# Side-chain replacements in a nanobody against a helix-turn-helix regulator

The surface covered by this nanobody comprised several helices, a short connecting loop and an alanine-rich tail, and mixed aromatic side chains with charged ones. It belonged to a helix-turn-helix transcriptional regulator from Actinomycetes.

Target sequence: MESLGTRAGLSRAAFARRFASVVGEPPLTYLTNWRTATAARLLHRSPAPLSTIAQHTGYTSEFAFAEAFKRHFGSPPGAYRKQLRTAADEPAADEPGASNGR

Starting nanobody: QVQLQESGGGLVQPGGSLRLSCAASGTTLSTYLTGWYRQAPGKERELVASIGPGGYTNYAESVEGRFTISRDNVKNTLYLQMNSLKPEDTAMYYCRDFKTKSWGQGTQVTVSS

Co-folded model of the target and the binder:
């Protein structure tokens, strides 16, 4: 995608400040947030492999994807998915047999 | 000694709003993934929304655009703003701290037509 700042005749820094004042965050931060938010939805809503998710969200390396994701969501993408699924399978606090630790 | 205390549930008409709170002690919510789950009778518990230490969020498809998760790091409290509530949102809502694998006791949300 062409740089919006270049098309408008703005310096890269001036464009970034203008974008941040309107959007509430710098352009590269916004893109990273969108990518990681999209990845979180895919991890949550589908069984797609991590490599597929990395590719679809624009990362050229599964390592780069995992590092960015961990920064934003607090865990690597595989652990994120597993944590969500494990929590969903836990018994409710008042269910009989909840103390069985399974 | 982690404690998560949910509050803010209640009975509301369809289209109404509620704000859930989860006050935490014994853990710092800002350092790891936290979120809200819900469980309706006879259904599996499901993730409603999550927020990471960087403040980035994820939502279930069924609530996206209507619910907003947020965190007050000074008060160590997690919030869920629920707007445009529907009968399908009726459930027990639970706060989850993934770092310590802790749950709150839950707060009931009932949306009756």
């Amino acid at each position: 995608m062409e740089s919006l700042g270049t098309r408008a005749g703005l310096s890269r820094a001036a464009f970034a400040r203008r974008f941040a004042s309107v959007v509430g965050e710098p352009p590269l931060t916004y893109l990273t947030n969108w990518r990681t938010a999209t990845a979180a939805r895919l991890l949550h809503r589908s069984p797609a492999p991590l490599s597929t998710i990395a590719q679809h969200t624009g990362y050229t390396s599964e390592f780069a994807f995992a590092e960015a994701f961990k920064r934003h969501f607090g865990s690597p993408p595989g652990a994120y998915r597993k944590q969500l699924r494990t929590a969903a399978d836990e018994p409710a606090a008042d269910e009989p047999g909840a103390s069985n630790g399974r | 000694q982690v404690q998560l205390q949910e509050s803010g549930g209640g009975l509301v008409q369809p289209g109404g709003s509620l704000r859930l709170s989860c006050a935490a002690s014994g853990t710092t919510l800002s350092t790891y993934l936290t979120g809200w789950y819900r469980q309706a009778p006879g259904k599996e518990r499901e993730l409603v929304a999550s927020i990471g230490p960087g403040g980035y969020t994820n939502y279930a498809e069924s609530v996206e655009g209507r619910f907003t998760i947020s965190r007050d790091n000074v008060k160590n409290t997690l919030y869920l703003q629920m707007n445009s509530l529907k009968p399908e949102d009726t459930a027990m809502y639970y706060c989850r701290d993934f770092k310590t694998k802790s749950w709150g006791q839950g707060t009931q949300v009932t949306v009756s037509s």

All structures and outcomes were computed, and none was checked by experiment. Residues were numbered sequentially along each chain, without an antibody numbering scheme. Each step altered the best design so far, and only the binder was changed.

## Step 1: tyrosine 32 to glycine, threonine 57 to valine

In CDR1, Tyr32 lay against target Gln83 and hydrogen-bonded to it, while Thr57 in CDR2 grazed target Ala37 and Phe73. The variant showed no appreciable change in predicted affinity and was set aside. Gly32 made no lasting contact, Val57 remained peripheral, and binder Glu44 approached the like-charged target Asp89. The contacts did not explain why this cost so little.

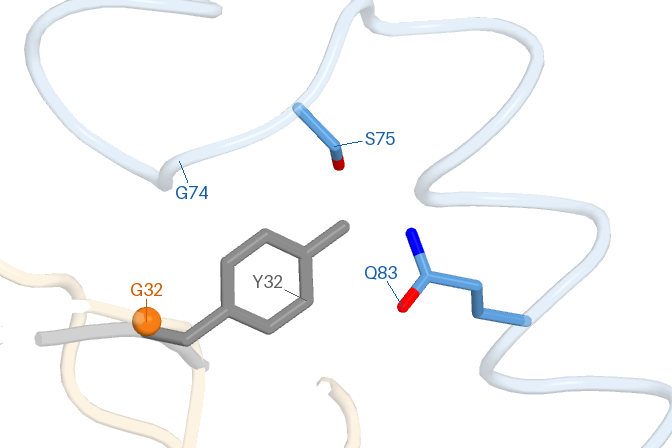
Tyrosine 32 to glycine beside target Gly74, Ser75 and Gln83, with the old side chain gray, the new residue orange and the target blue. In every panel, a dashed line is a polar contact in that particular model; the discussion ignores those that don't recur across predictions.

## Step 2: asparagine 58 to methionine, tyrosine 59 to glycine

In CDR2, Asn58 touched target Ala40 and hydrogen-bonded to His44 and Tyr80, while the backbone of binder Tyr59 bonded to target Arg45. The pair probably improved binding, as modelled, and was carried forward.

Met58 stretched across target Ala40, Arg41, His44 and Phe73, and the Gly59 backbone bonded to target Arg41. Binder Tyr56 lost its hydrogen bond to target Asn33, and binder Glu64 its salt bridge to target Arg45. Broader nonpolar packing may have outweighed the polar losses, although neither replacement was tested alone.

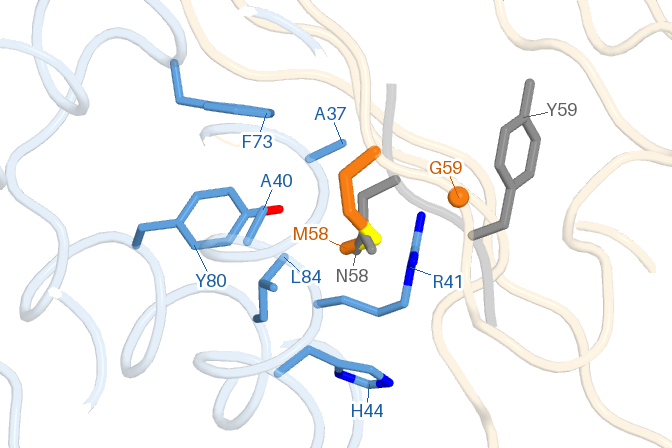
Asparagine 58 to methionine and tyrosine 59 to glycine, near target Ala40, Arg41, His44 and Phe73.

## Step 3: tyrosine 56 to phenylalanine

Tyr56 in CDR2 rested on target Asn33 and His72. Removing its hydroxyl left predicted binding about as it was, and tyrosine was retained. Phe56 kept both contacts and reached target Phe73, while binder Arg45 lost its hydrogen bond to the backbone of target Pro91. The hydroxyl, already without a target partner, appeared dispensable.

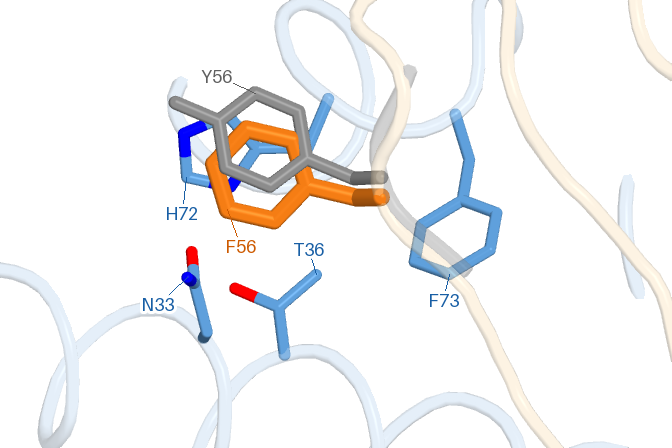
Tyrosine 56 to phenylalanine, with target Asn33, His72 and Phe73.

## Step 4: phenylalanine 98 to histidine

Phe98 in CDR3 lay against target Gln83 and Leu84. The replacement seemed to hurt predicted binding severely and was discarded. The variant could not be placed reliably on the target. A smaller, more polar ring may have been a poor partner for the leucine.

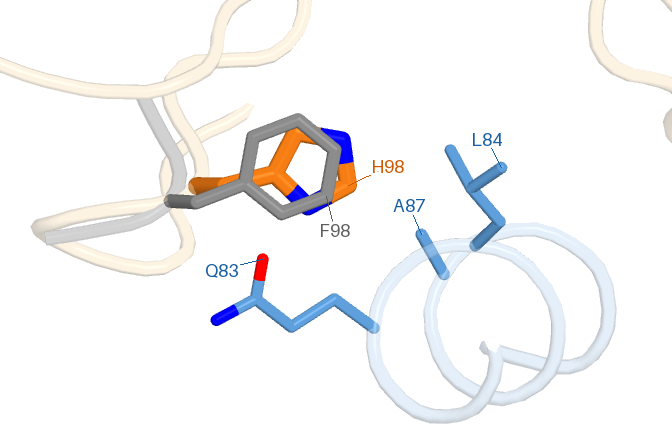
Phenylalanine 98 to histidine, facing target Gln83, Leu84 and Ala87.

## Step 5: tyrosine 56 to phenylalanine, glycine 59 to tyrosine

Tyr56 touched target Asn33 and His72, and the Gly59 backbone bonded to target Arg41. The computed binding outlook was strongly negative, and the pair was dropped. No dependable arrangement emerged. Because Phe56 alone had been neutral, suspicion fell on Tyr59, which had been accommodated beside Asn58 but perhaps did not suit a segment containing Met58.

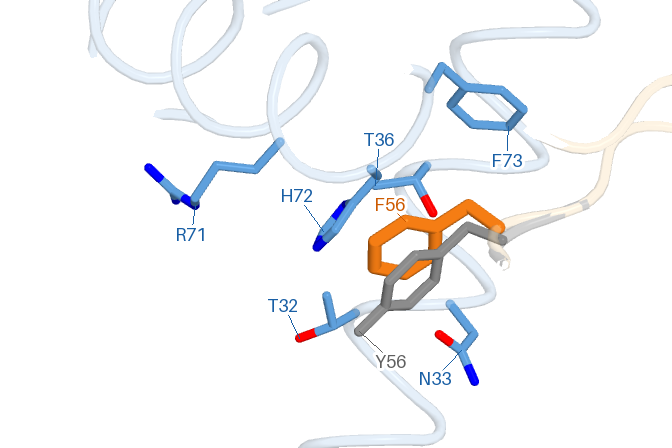
Tyrosine 56 to phenylalanine, overlaid on the earlier design's pose near target Asn33, His72 and Phe73.

## Step 6: tyrosine 32 to histidine, phenylalanine 98 to leucine

Both original rings contacted target Gln83, and binder Phe98 also covered target Leu84. Placed in the best design so far, these replacements appeared highly unfavorable to modelled binding and were not kept. The complex was too uncertain to assign contacts. Shrinking both residues may have left this helix poorly covered.

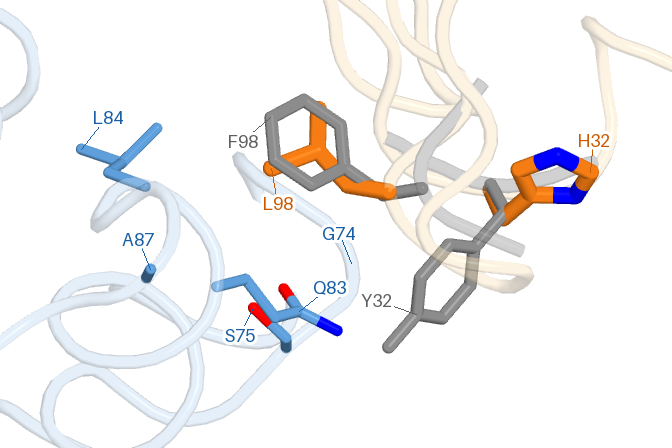
Tyrosine 32 to histidine and phenylalanine 98 to leucine, around target Gln83 and Leu84.

## Step 7: threonine 57 to arginine, arginine 96 to lysine

Thr57 brushed target Ala37 and Phe73, while Arg96 in CDR3 touched target Ala87 and formed a salt bridge with Glu90. The variant showed a large loss in predicted affinity and was rejected. It had no trustworthy binding geometry. Lysine preserved the charge at position 96, making the bulky, charged Arg57 the likelier cause, though this step did not separate them.

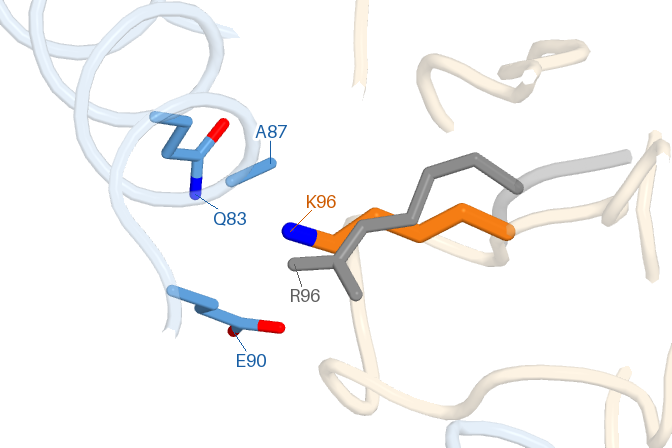
Arginine 96 to lysine, near target Gln83, Ala87 and Glu90.

## Step 8: threonine 57 to proline, methionine 58 to leucine

Thr57 made only glancing contact, whereas Met58 spanned target Ala40, Arg41, His44 and Phe73. The pair was predicted to impair binding greatly and was abandoned. No reliable contacts could be read. Proline may have distorted the backbone, or branched leucine may have lacked methionine's reach.

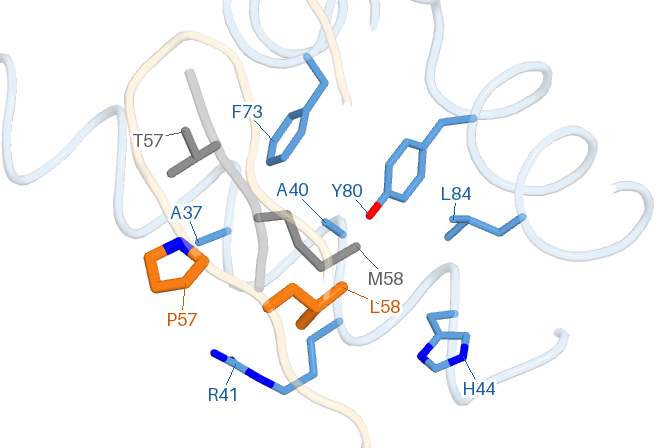
Threonine 57 to proline and methionine 58 to leucine, opposite target Ala37, Ala40, His44 and Phe73.

## Step 9: tyrosine 56 to leucine, arginine 96 to lysine

Tyr56 sat on target Asn33 and His72, and binder Arg96 engaged target Ala87 and Glu90. Together the replacements strengthened predicted binding, and both were adopted.

Leu56 settled among target Asn33, Thr36, His72 and Phe73, while binder Lys96 kept the salt bridge but left target Ala87. Binder Gly59 and Glu64 lost their polar links to target Arg41, and binder Arg45 its bond to target Pro91. A closer fit of leucine between the helices plausibly compensated, although its contribution was not isolated. The tolerance of Lys96 also pointed further toward Arg57 as the problem in step 7.

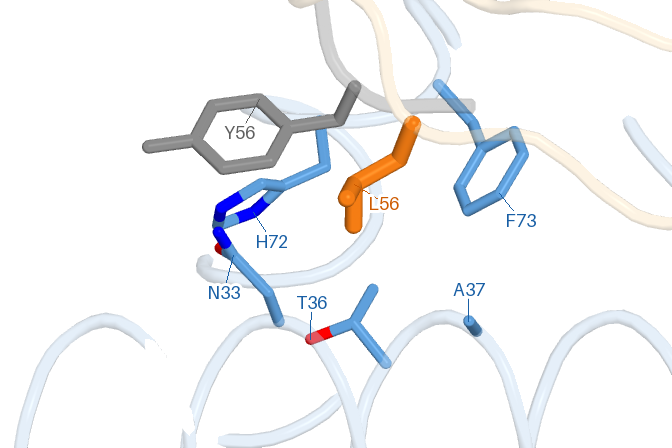
Tyrosine 56 to leucine, among target Asn33, Thr36, His72 and Phe73.

## Step 10: serine 50 to isoleucine

Ser50, at the start of CDR2, hydrogen-bonded to target Tyr80. The replacement seemed to help modelled binding and was carried forward. Ile50 gave up that bond and pressed against target Tyr80 and Leu84, and binder Leu33 gained contact with target Phe73. This single change suggested that covering the hydrophobic patch was worth more than bonding to its hydroxyl.

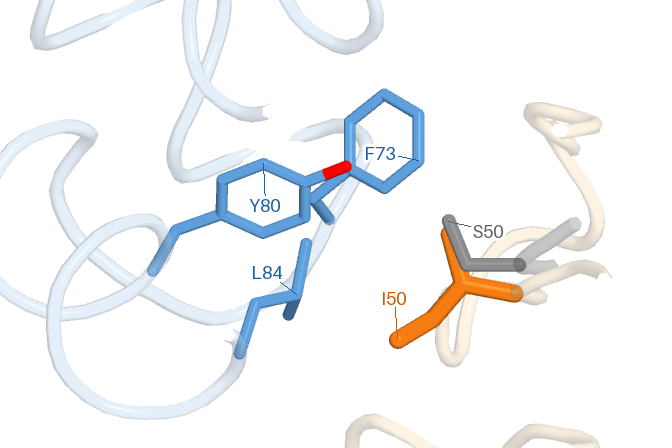
Serine 50 to isoleucine, against target Phe73, Tyr80 and Leu84.

## Step 11: leucine 56 to phenylalanine, methionine 58 to leucine

Leu56 contacted target Asn33, Thr36, His72 and Phe73, and binder Met58 covered target Ala40, Arg41 and His44. The predicted binding outlook was sharply negative, so neither replacement was kept. The nanobody's position became uncertain. Hydrophobic character was preserved at both sites, which suggested that shape mattered.

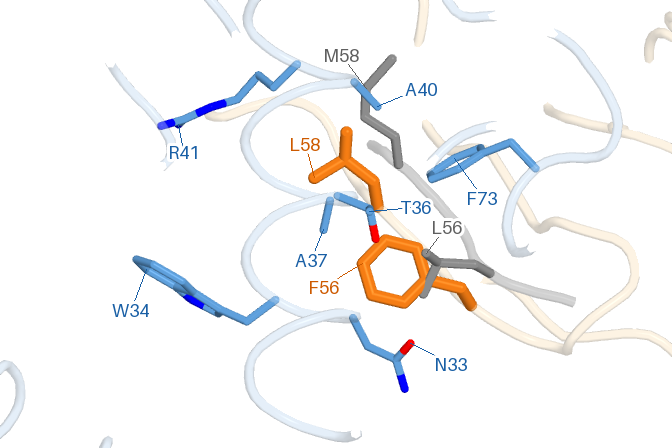
Leucine 56 to phenylalanine and methionine 58 to leucine, along target Asn33, Thr36, Ala40 and Arg41.

## Step 12: leucine 56 to phenylalanine

Leu56 bridged target Asn33 and Thr36 on one helix and His72 and Phe73 on another. In the best design so far, phenylalanine appeared very unfavorable to predicted binding and was rejected. Phe56 missed target Thr36, and binder Phe98 lost contact with target Ala87. The flat ring, earlier a match for tyrosine, apparently fitted this site less well than leucine.

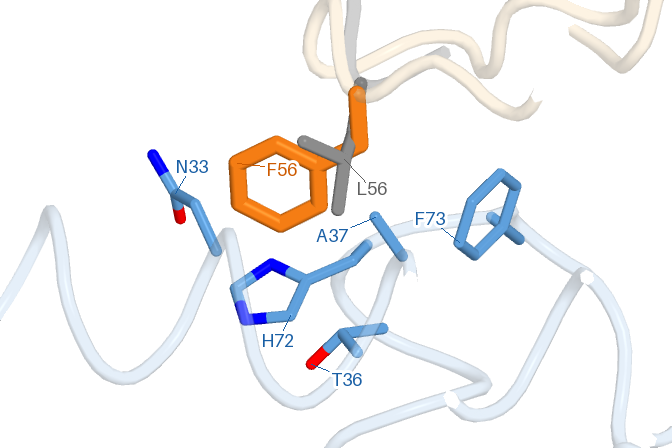
Leucine 56 to phenylalanine, beside target Asn33, Thr36, His72 and Phe73.

## Step 13: leucine 56 to phenylalanine, methionine 58 to asparagine

Leu56 occupied the site beside target Thr36, and Met58 lay over target Ala40, Arg41 and His44. The variant showed a loss in predicted affinity and was set aside.

Phe56 again missed target Thr36. Asn58 touched target Ala40 and Arg41 and recovered its hydrogen bonds to His44 and Tyr80, while binder Gly59, Glu61 and Glu64 engaged target Arg45. This largely polar network, resembling the starting one, may explain why the loss was milder than with Phe56 alone.

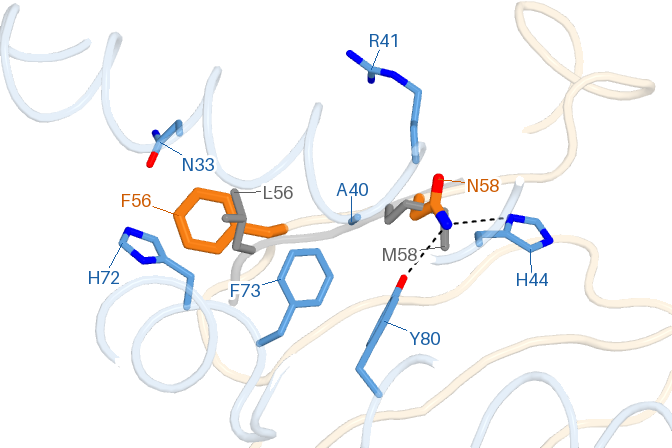
Leucine 56 to phenylalanine and methionine 58 to asparagine, with target Asn33, His44, Phe73 and Tyr80.

## Step 14: tyrosine 32 to isoleucine, phenylalanine 98 to tyrosine

Tyr32 bonded to target Gln83, and Phe98 covered target Gln83, Leu84 and Ala87. The pair probably impaired binding, as computed, and was dropped. Ile32 found no stable partner, Tyr98 missed target Ala87, and binder Leu33 left target Phe73. Binder Glu44 again neared target Asp89. Since losing Tyr32 had been tolerated in step 1, the added hydroxyl at position 98 was a plausible but unproven cause.

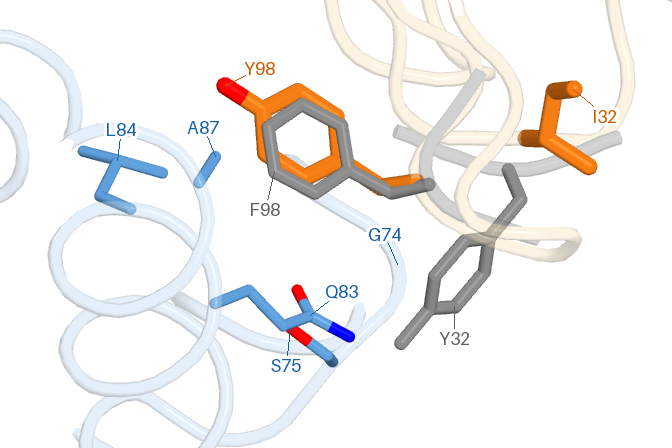
Tyrosine 32 to isoleucine and phenylalanine 98 to tyrosine, around target Gln83, Leu84 and Ala87.

## Step 15: leucine 56 to phenylalanine, glycine 59 to tyrosine

Leu56 lay among target Asn33, Thr36, His72 and Phe73, while binder Gly59 only skimmed target Arg41. These replacements greatly weakened predicted binding and were discarded. No credible placement was found. Phe56 alone had been very costly in this background, so any further penalty from Tyr59 was unclear.

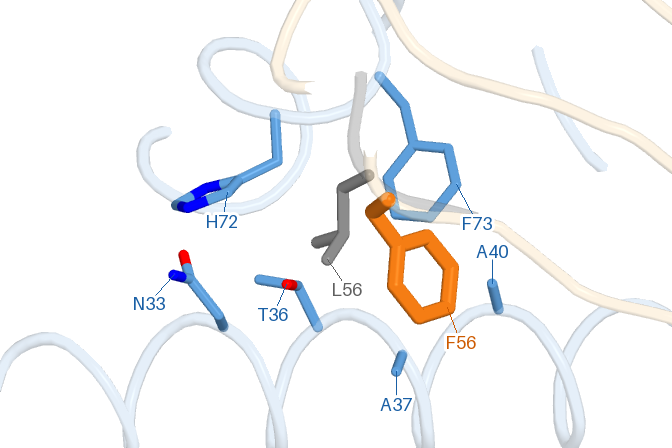
Leucine 56 to phenylalanine, near target Asn33, Thr36, Ala37 and Phe73.

## Step 16: glycine 54 to asparagine, lysine 96 to arginine

Gly54 in CDR2 scarcely reached target His72, and binder Lys96 paired with target Glu90. The changes seemed to help predicted binding, and both were kept. Asn54 only grazed target Arg71 and His72, binder Arg96 maintained the salt bridge, and the binder's framework Arg45 gained contact with target Ala88. These small differences did not clearly explain the gain or assign it to either replacement.

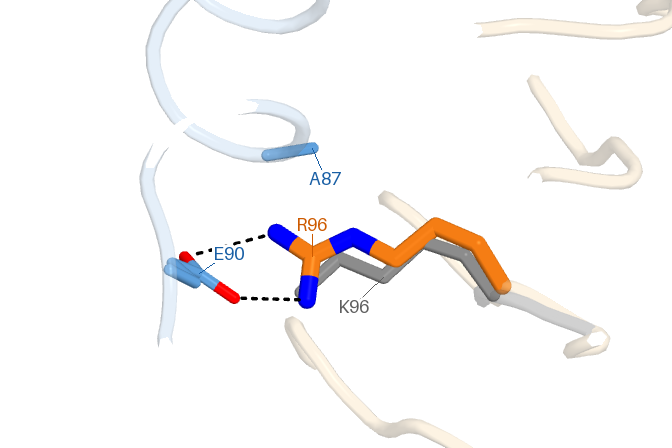
Lysine 96 to arginine, beside target Ala87 and Glu90.

## Step 17: proline 53 to tyrosine, methionine 58 to tryptophan

Pro53 in CDR2 rested on target Phe73 and Gly74, and binder Met58 on target Ala40, Arg41 and His44. The modelled binding outlook was strongly negative, and the pair was rejected. The geometry was too uncertain to interpret. Either large ring could have crowded the interface, and removing proline may have loosened the loop.

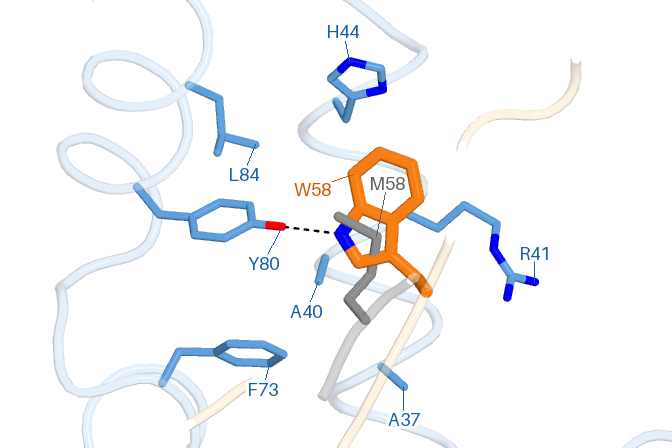
Methionine 58 to tryptophan, facing target Ala40, Arg41, His44 and Tyr80.

## The resulting design

The best design overall came from step 16. It carried serine 50 to isoleucine, glycine 54 to asparagine, tyrosine 56 to leucine, asparagine 58 to methionine and tyrosine 59 to glycine, all in CDR2, with position 96 back at arginine. Its predicted binding was far better than that of the starting design, although confidence in the interface was moderate.

Final nanobody: QVQLQESGGGLVQPGGSLRLSCAASGTTLSTYLTGWYRQAPGKERELVAIIGPNGLTMGAESVEGRFTISRDNVKNTLYLQMNSLKPEDTAMYYCRDFKTKSWGQGTQVTVSS

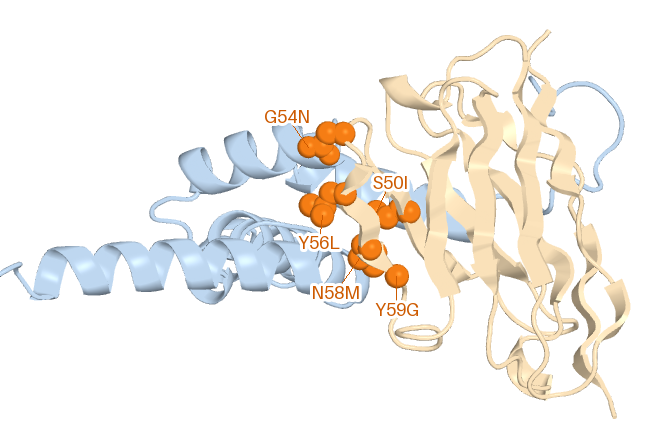
The final complex, with the target pale blue, the binder pale orange and side chains that differ from the start as orange spheres.

## What the predictions favored

The predictions favored aliphatic side chains of the appropriate shape in CDR2: isoleucine at 50 over target Phe73 and Tyr80, leucine at 56 reaching target Thr36, and flexible methionine at 58 along target Ala40, Arg41 and His44. Single replacements supported the first two, whereas methionine arrived together with Gly59.

Around these, binder Leu33 and Pro53 covered target Phe73, and binder Tyr32 met target Gln83, though it seemed less essential. Position 98 was best served by phenylalanine against target Leu84, and position 96 kept a positive charge opposite target Glu90. The framework also contributed, with Leu47 against target His44 and Leu84, and binder Tyr37, Arg45 and Trp103 along the last helix and tail, but these were never varied.

The predictions argued against an aromatic ring in place of Leu56 and against histidine at 98. Less certainly, because they were tried only in pairs, they disfavored tyrosine at 53, arginine or proline at 57, leucine or tryptophan at 58, tyrosine at 59 beside Met58, and leucine or tyrosine at 98.